# Redesigning a minibinder against a polyketide cyclase

The target was a polyketide cyclase from Pseudomonadota.

Target sequence: MPEVSVTTEFKAPAATVWAAVGDFCGIGKWLPGIQRVEAENEGKRRRVVLPDGKAVVEDEVSRDEAAMSLSYRVVEGPMPFTGYVSTISVRPEASGCSVHWVGKFTPIGPEEKVARLVKGIYGSAMAGLKNYLGES

Starting binder: SPDDLTPAQKKRVKQIIAFLTAPLRKLKRMLKRAEEKGDKEAARAIRQQIIDVKDILTVIFKEYTGDPEGYKKALA

Backbone model:
């Protein structure tokens, strides 16, 4: 089962970055290329509606506010994988912070190529977060 | 195999195919633009993305429709 990880450095304080990434159903504030986000199950499920109207439905599995970490899984979506579970966390650094985004999944298609696709999605999302925070 | 798919699996496969094919035309345009600008690093990265998407589609079409080259019609 492949694991994909992206680490992205930010100048902003960890708490500032965590306020964005830790707002599970507020992801639409910083994630580019989506139509809207609908909160369900009292904020434990997010329905991320893509521009074509299809949705990625994700459940928050666990959260640790002190560690600035949350884990989630994909319940439904058009991506070429199954069994997707991911953790996104924020770690203070000497000068700002870093975001660590890790995903594990069973690929549909060649493992290395699907993993590169997911890594690219993470990279694009982190570029959006930088833009949202004024660090582009 | 295509003969073993439930209606739900067929629907899911169609969604995956659409998800993969939708950005491919944009990637080809971006590649042409990068080549015209002489941006070799961007062009190389975009070529790799296009190759990966096509290879994923080839496997999906083979496994789930029985026609590994069927994605080419979706791009026409």
């Amino acid at each position: 089962m492949p694991e994909v990880s992206v680490t992205t450095e930010f100048k902003a304080p960890a708490a500032t970055v965590w306020a964005a990434v830790g707002d599970f159903c507020g992801i639409g504030k910083w994630l580019p290329g989506i139509q809207r986000v609908e909160a369900e199950n009292e904020g434990k499920r997010r329905r991320v509606v893509l521009p074509d109207g299809k949705a990625v439905v994700e459940d928050e599995v666990s959260r640790d506010e002190a560690a600035m970490s949350l884990s989630y899984r994909v319940v439904e979506g058009p991506m070429p994988f199954t069994g997707y579970v991911s953790t996104i966390s924020v770690r203070p650094e000497a000068s700002g912070c870093s975001v660590h985004w890790v995903g594990k999944f069973t690929p549909i298609g060649p493992e290395e190529k699907v993993a590169r696709l997911v890594k690219g999605i993470y990279g694009s999302a982190m570029a959006g977060l930088k833009n949202y925070l004024g660090e582009s | 195999s295509p003969d073993d798919l439930t209606p739900a699996q067929k629907k899911r496969v169609k969604q995956i195919i659409a998800f993969l094919t939708a950005p491919l035309r944009k990637l080809k345009r971006m590649l042409k633009r990068a080549e015209e600008k002489g941006d070799k690093e961007a062009a190389r990265a975009i070529r790799q993305q296009i190759i990966d998407v096509k290879d994923i589609l080839t496997v999906i079409f083979k496994e789930y429709t029985g026609d590994p080259e069927g994605y080419k019609k979706a791009l026409a």

Nothing was measured in a lab: every structure and outcome here was a computed prediction.

## Round 1

With Q15→E, I51→V and D52→E, the predicted interface was worse than that of the starting binder, which remained the parent sequence. On helix 2, binder D52 had formed salt bridges with target K113 and R116, while I51 had grazed K113. The variant docked differently, and neither E52 nor V51 held a contact. On helix 1, Q15 had rested against target P78, whereas E15 lay near the target's own D52, a potentially repulsive pairing.

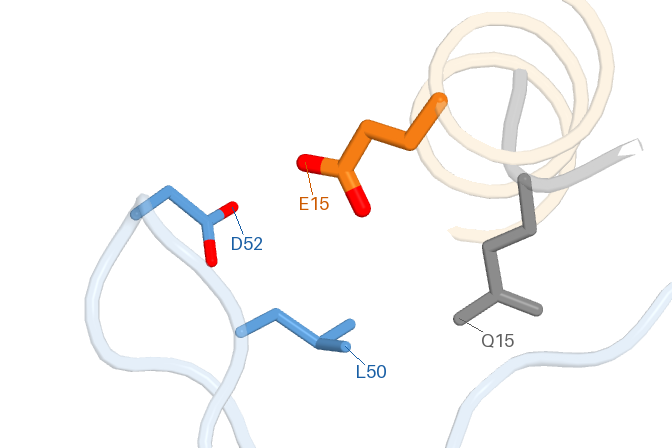
Q15→E near target L50 and D52, with the old binder overlaid on the new pose (old side chain gray, new orange, target residues blue). Each close-up shows one of several predicted models, with close polar atoms joined by dashes; the description keeps to bonds found in a majority of the models.

## Round 2

F19→I, T21→V and R33→K yielded a binder predicted to grip far less firmly than the parent sequence. Of these helix 1 residues, only F19 had made steady contact, lying against target P78, M79 and P80. Losing its broad aromatic face was a plausible cause, but the variant could not be placed reliably on the target.

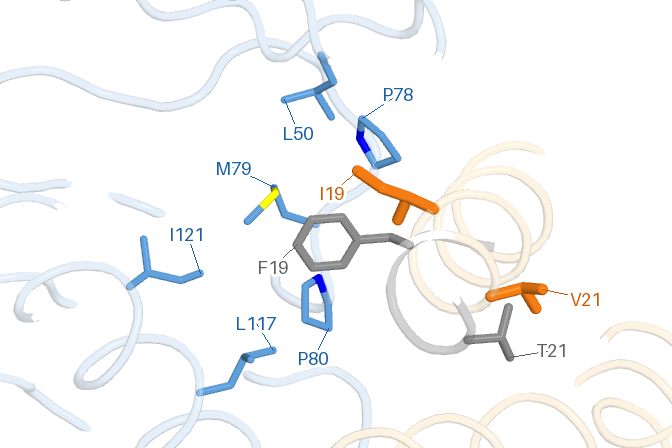
F19→I and T21→V with target L50, P78, M79, P80, L117 and I121.

## Round 3

After F19→Y, I51→L and D52→N, the complex was expected to form far less readily. No dependable binding mode emerged. Tyrosine added a hydroxyl to a ring facing nonpolar target residues, and asparagine removed the charge that had paired with target K113 and R116. Either could have hurt.

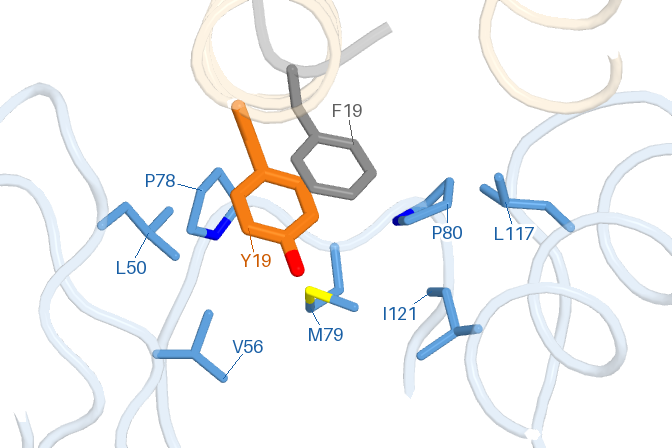
F19→Y among target L50, V56, P78, M79 and P80.

## Round 4

The modelled interface with F19→I, D55→F and V59→I was much worse than that of the parent sequence. The substitutions removed the ring at binder position 19 and the acid that had paired with target K113, and enlarged a side chain beside target G109 and P110. The docking was too uncertain to reveal new contacts.

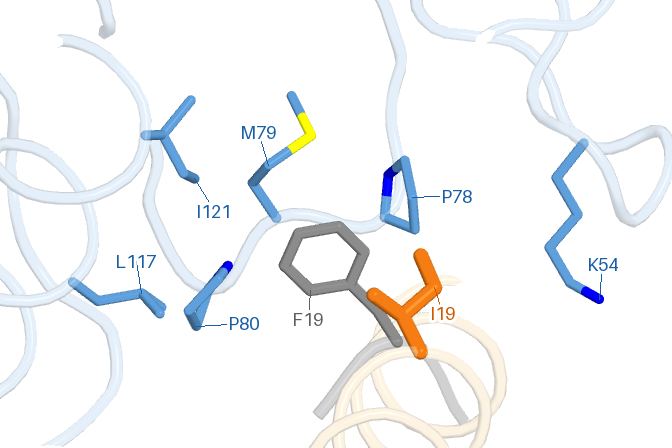
F19→I overlaid on the parent's pose, near target K54, P78, M79 and P80.

## Round 5

L75→M gave a binder predicted to hold the target more firmly, and it became the parent sequence. Neither leucine nor methionine at this helix 3 position touched the target consistently, so the contacts did not explain the gain.

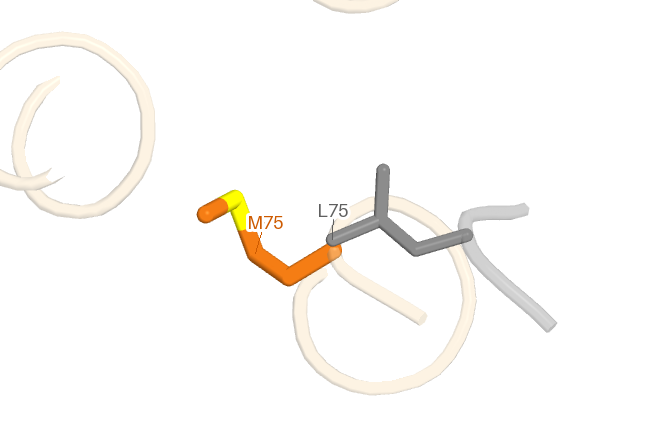
L75→M, with no target residue close enough to draw.

## Round 6

With Q15→F, F19→W and D55→G, the complex was predicted to assemble much less readily. Its geometry was unresolved. Binder Q15 had only brushed target K54 and P78, and larger rings at 15 and 19 may have crowded that region. Glycine both removed the salt bridge to target K113 and could have loosened helix 2.

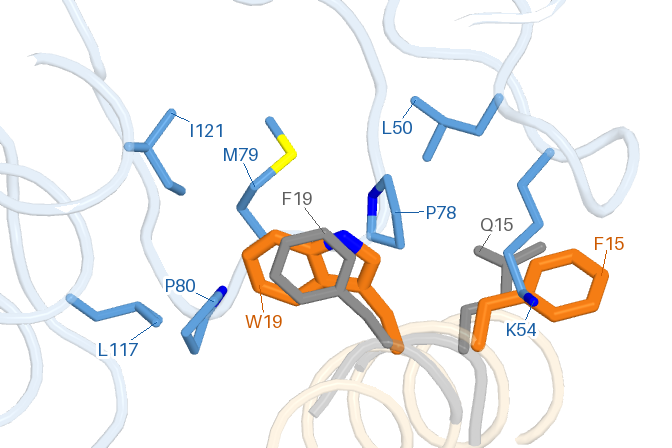
F19→W and Q15→F overlaid on the parent's pose, near target L50, K54, P78, M79 and P80.

## Round 7

Q15→V, F19→Q and I56→G left the computed interface far worse. Binder I56 had nestled against target P110, K113 and V114. Deleting that side chain while making position 19 polar probably stripped hydrophobic packing from both helices, though there was no trustworthy pose to confirm it.

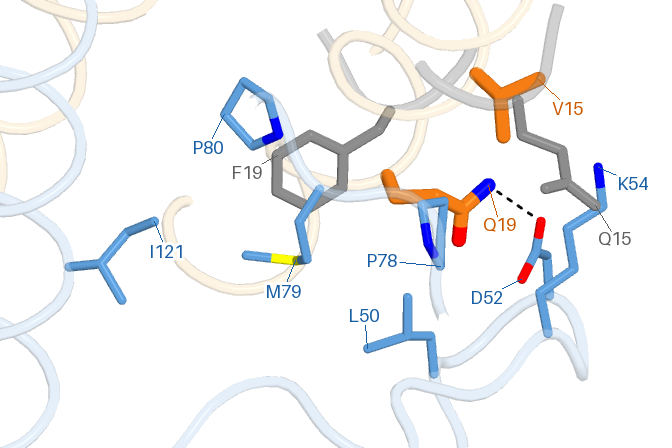
F19→Q and Q15→V with target L50, D52, K54, P78, M79 and P80.

## Round 8

I60→T alone produced a binder expected to grip much more weakly. On helix 2, I60 had leaned on target I108; with threonine, the binder found no convincing placement. The smaller, polar side chain may have weakened that contact or the binder's own packing.

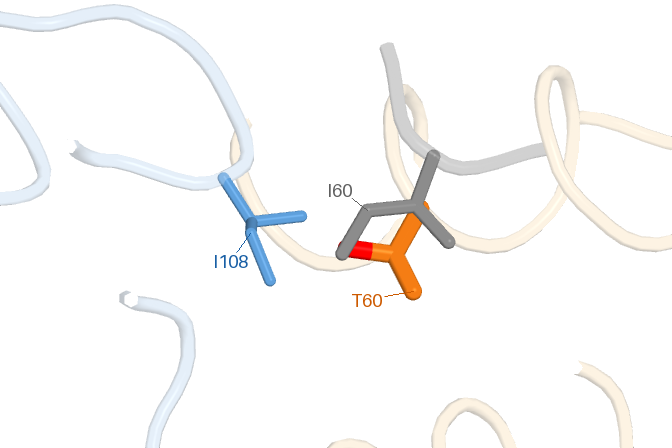
I60→T beside target I108.

## Round 9

Following D3→A, R12→L and F19→I, the complex was expected to form far less easily. Its arrangement was uncertain. Binder D3, in a loop, had made no lasting contact, but R12 on helix 1 had hydrogen-bonded to the backbone of target G77, M79 and F81. A leucine side chain cannot make such bonds, although its cost could not be separated from that of losing F19.

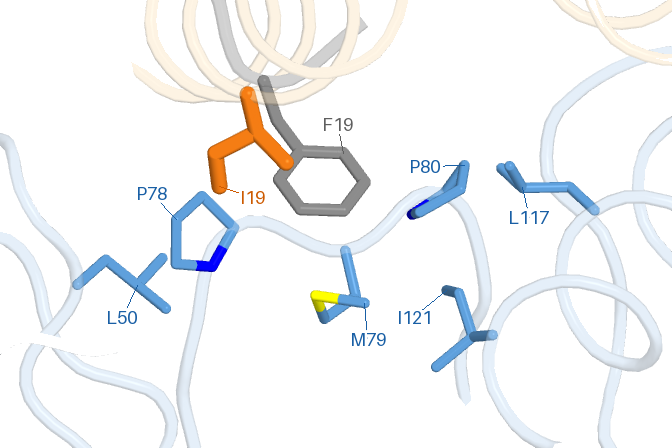
F19→I with target L50, P78, M79, P80, L117 and I121.

## Round 10

For Q15→E, I51→V and V59→A, the predicted interface fell below that of the parent sequence. Binder E15 sat more closely against target K54 and P78 than glutamine had, and position 51 still skimmed target K113. A59 kept target P110 but lost G109. Elsewhere, binder I56 gained target L117, while binder Q48 lost target R116. The losses may have outweighed the gains.

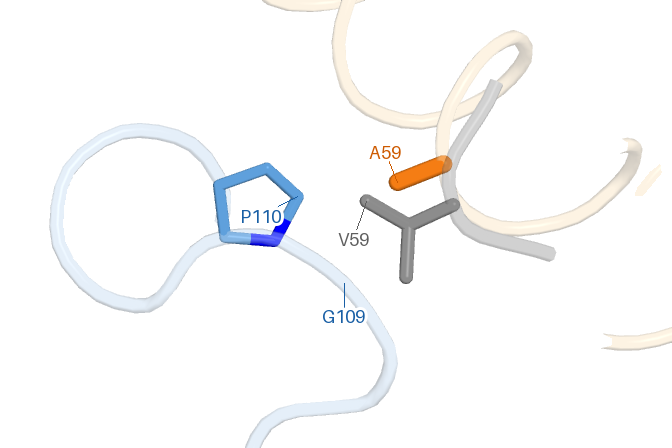
V59→A beside target G109 and P110.

## Round 11

I56→V, V59→I and I60→V yielded a binder with a far weaker predicted grip. The original residues had covered target I108, G109, P110, K113 and V114, but the variant had no reliable pose. Each substitution added or removed just one carbon, suggesting that this face of helix 2 depended on shape as well as hydrophobicity.

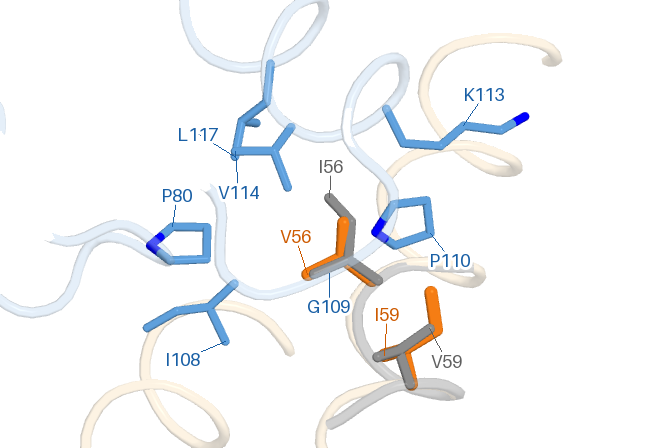
I56→V and V59→I overlaid on the parent's pose, near target I108, G109, P110, K113 and V114.

## Round 12

With I16→M, D52→A and I56→V, complex formation was predicted to be much less favorable. The binder shifted to another pose. On helix 1, M16 kept isoleucine's contact with target P80 and added L117. A52 met target P32 in place of K113 and R116, and V56 left the target's P110 patch for I121. Losing the salt bridges may have helped helix 2 slip.

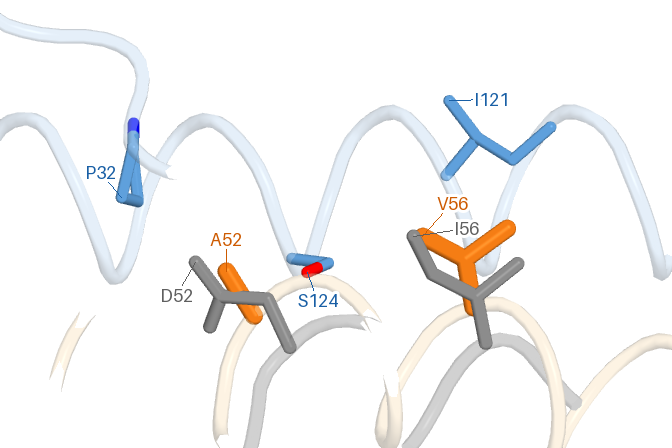
I56→V and D52→A near target P32, I121 and S124, with the old binder overlaid on the new pose.

## Round 13

I60→L made the modelled interface far worse. Leucine scarcely reached target I108, which picked up a contact from binder I16. Because leucine and isoleucine are isomers, branching appeared to matter here, though the modest contact change did not fully explain so large a drop.

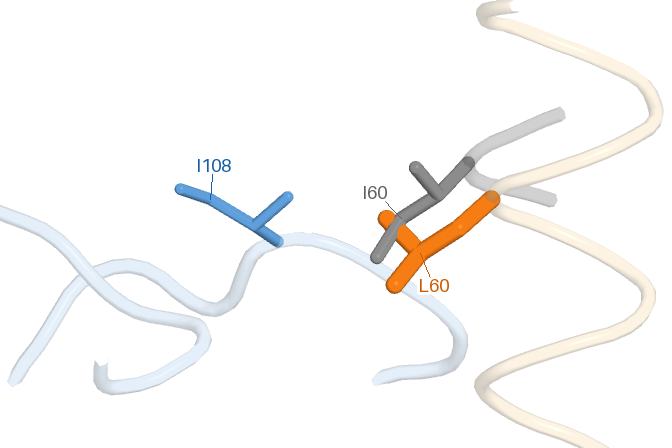
I60→L beside target I108.

## Round 14

L20→N, D52→E and V59→A gave a binder expected to hold on far less tightly. No credible docking was found. On helix 1, L20 had lightly touched target P80 and L117, unpromising neighbors for a polar asparagine. Glutamate's extra length may have misaligned the salt bridges to target K113 and R116, while alanine offered less surface to target G109 and P110.

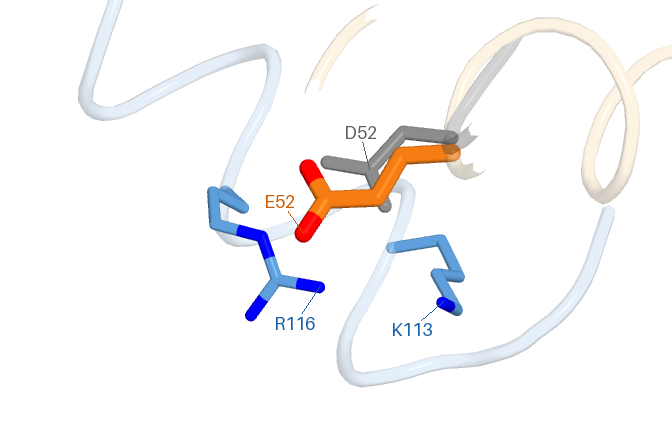
D52→E overlaid on the parent's pose, near target K113 and R116.

## Round 15

After S1→G, P23→L and Q49→M, the complex was predicted to form more readily, and all three joined L75→M in the parent sequence. None of the replaced residues had made steady target contact, nor did G1. However, L23 on helix 1 now reached target L117, and M49 on helix 2 lay across target L117, G120 and I121. Covering this nonpolar patch probably helped, and removing proline may have steadied helix 1, but no substitution was tested alone.

Binder I16, L20 and D52 also gained packing against target I108, P80 and R116, respectively. In exchange, binder D52 lost its salt bridge to target K113, V59 lost target G109, and I60 lost target I108.

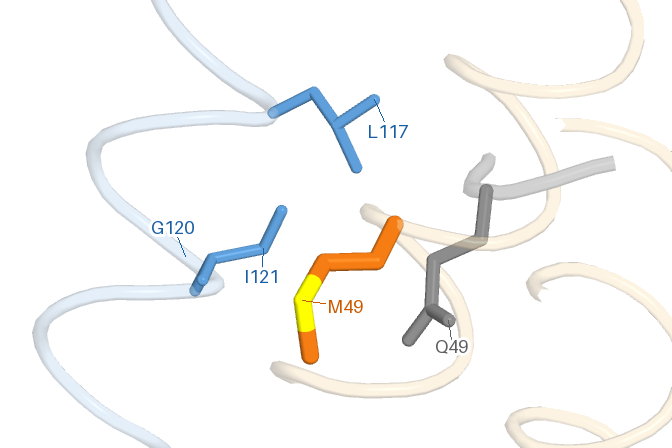
Q49→M with target L117, G120 and I121.

## Round 16

With V53→T, E63→K and G66→D, the predicted interface was better than that of the parent sequence, and all three were kept. On helix 2, V53 had pressed against target L117, which T53 only grazed. Binder positions 63, on the same helix, and 66, in a loop, had no consistent target contact before or after. Binder D52 also stopped packing against target K113. These contacts offered no clear reason for the improvement.

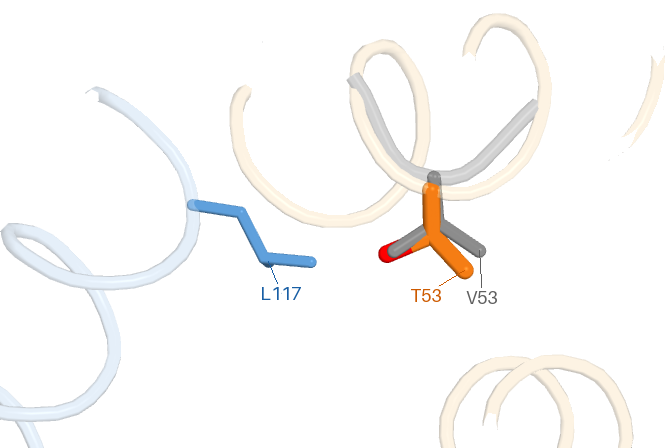
V53→T beside target L117.

## What this target wants from a binder

The best design carried S1→G, P23→L, Q49→M, V53→T, E63→K, G66→D and L75→M. Its interface was modelled with confidence and predicted to be far better than the starting one.

Final binder: GPDDLTPAQKKRVKQIIAFLTALLRKLKRMLKRAEEKGDKEAARAIRQMIIDTKDILTVIFKKYTDDPEGYKKAMA

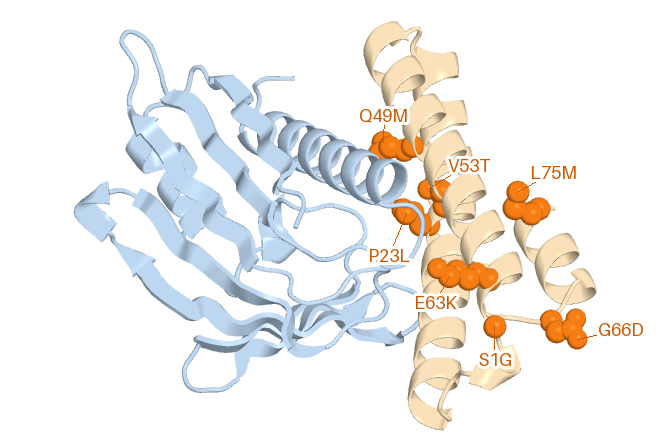
The final complex, with the target pale blue, the binder pale orange and side chains that differ from the start as orange spheres.

On binder helix 1, the predictions favored arginine at 12, hydrogen-bonded to the backbone of target M79 and F81, and phenylalanine at 19, against target L50, P78, M79 and P80. Binder Q15, I16 and L20 packed around the same target loop.

On helix 2, they favored aspartates at 52 and 55, paired with target R116 and K113, respectively, with binder Q48 also against R116. Nonpolar I56 and V59 covered the target's P110 region. Hydrophobic side chains at binder positions 23 and 49, introduced together, extended the interface over target L117, G120 and I121.

The predictions argued most directly against replacing binder I60: threonine and leucine each cost a great deal alone, even though I60 no longer packed against the target in the final model. Every variant that altered binder F19, D52, D55, I56 or V59 also fared worse, though always alongside other substitutions. At those positions, the predictions favored avoiding even conservative swaps.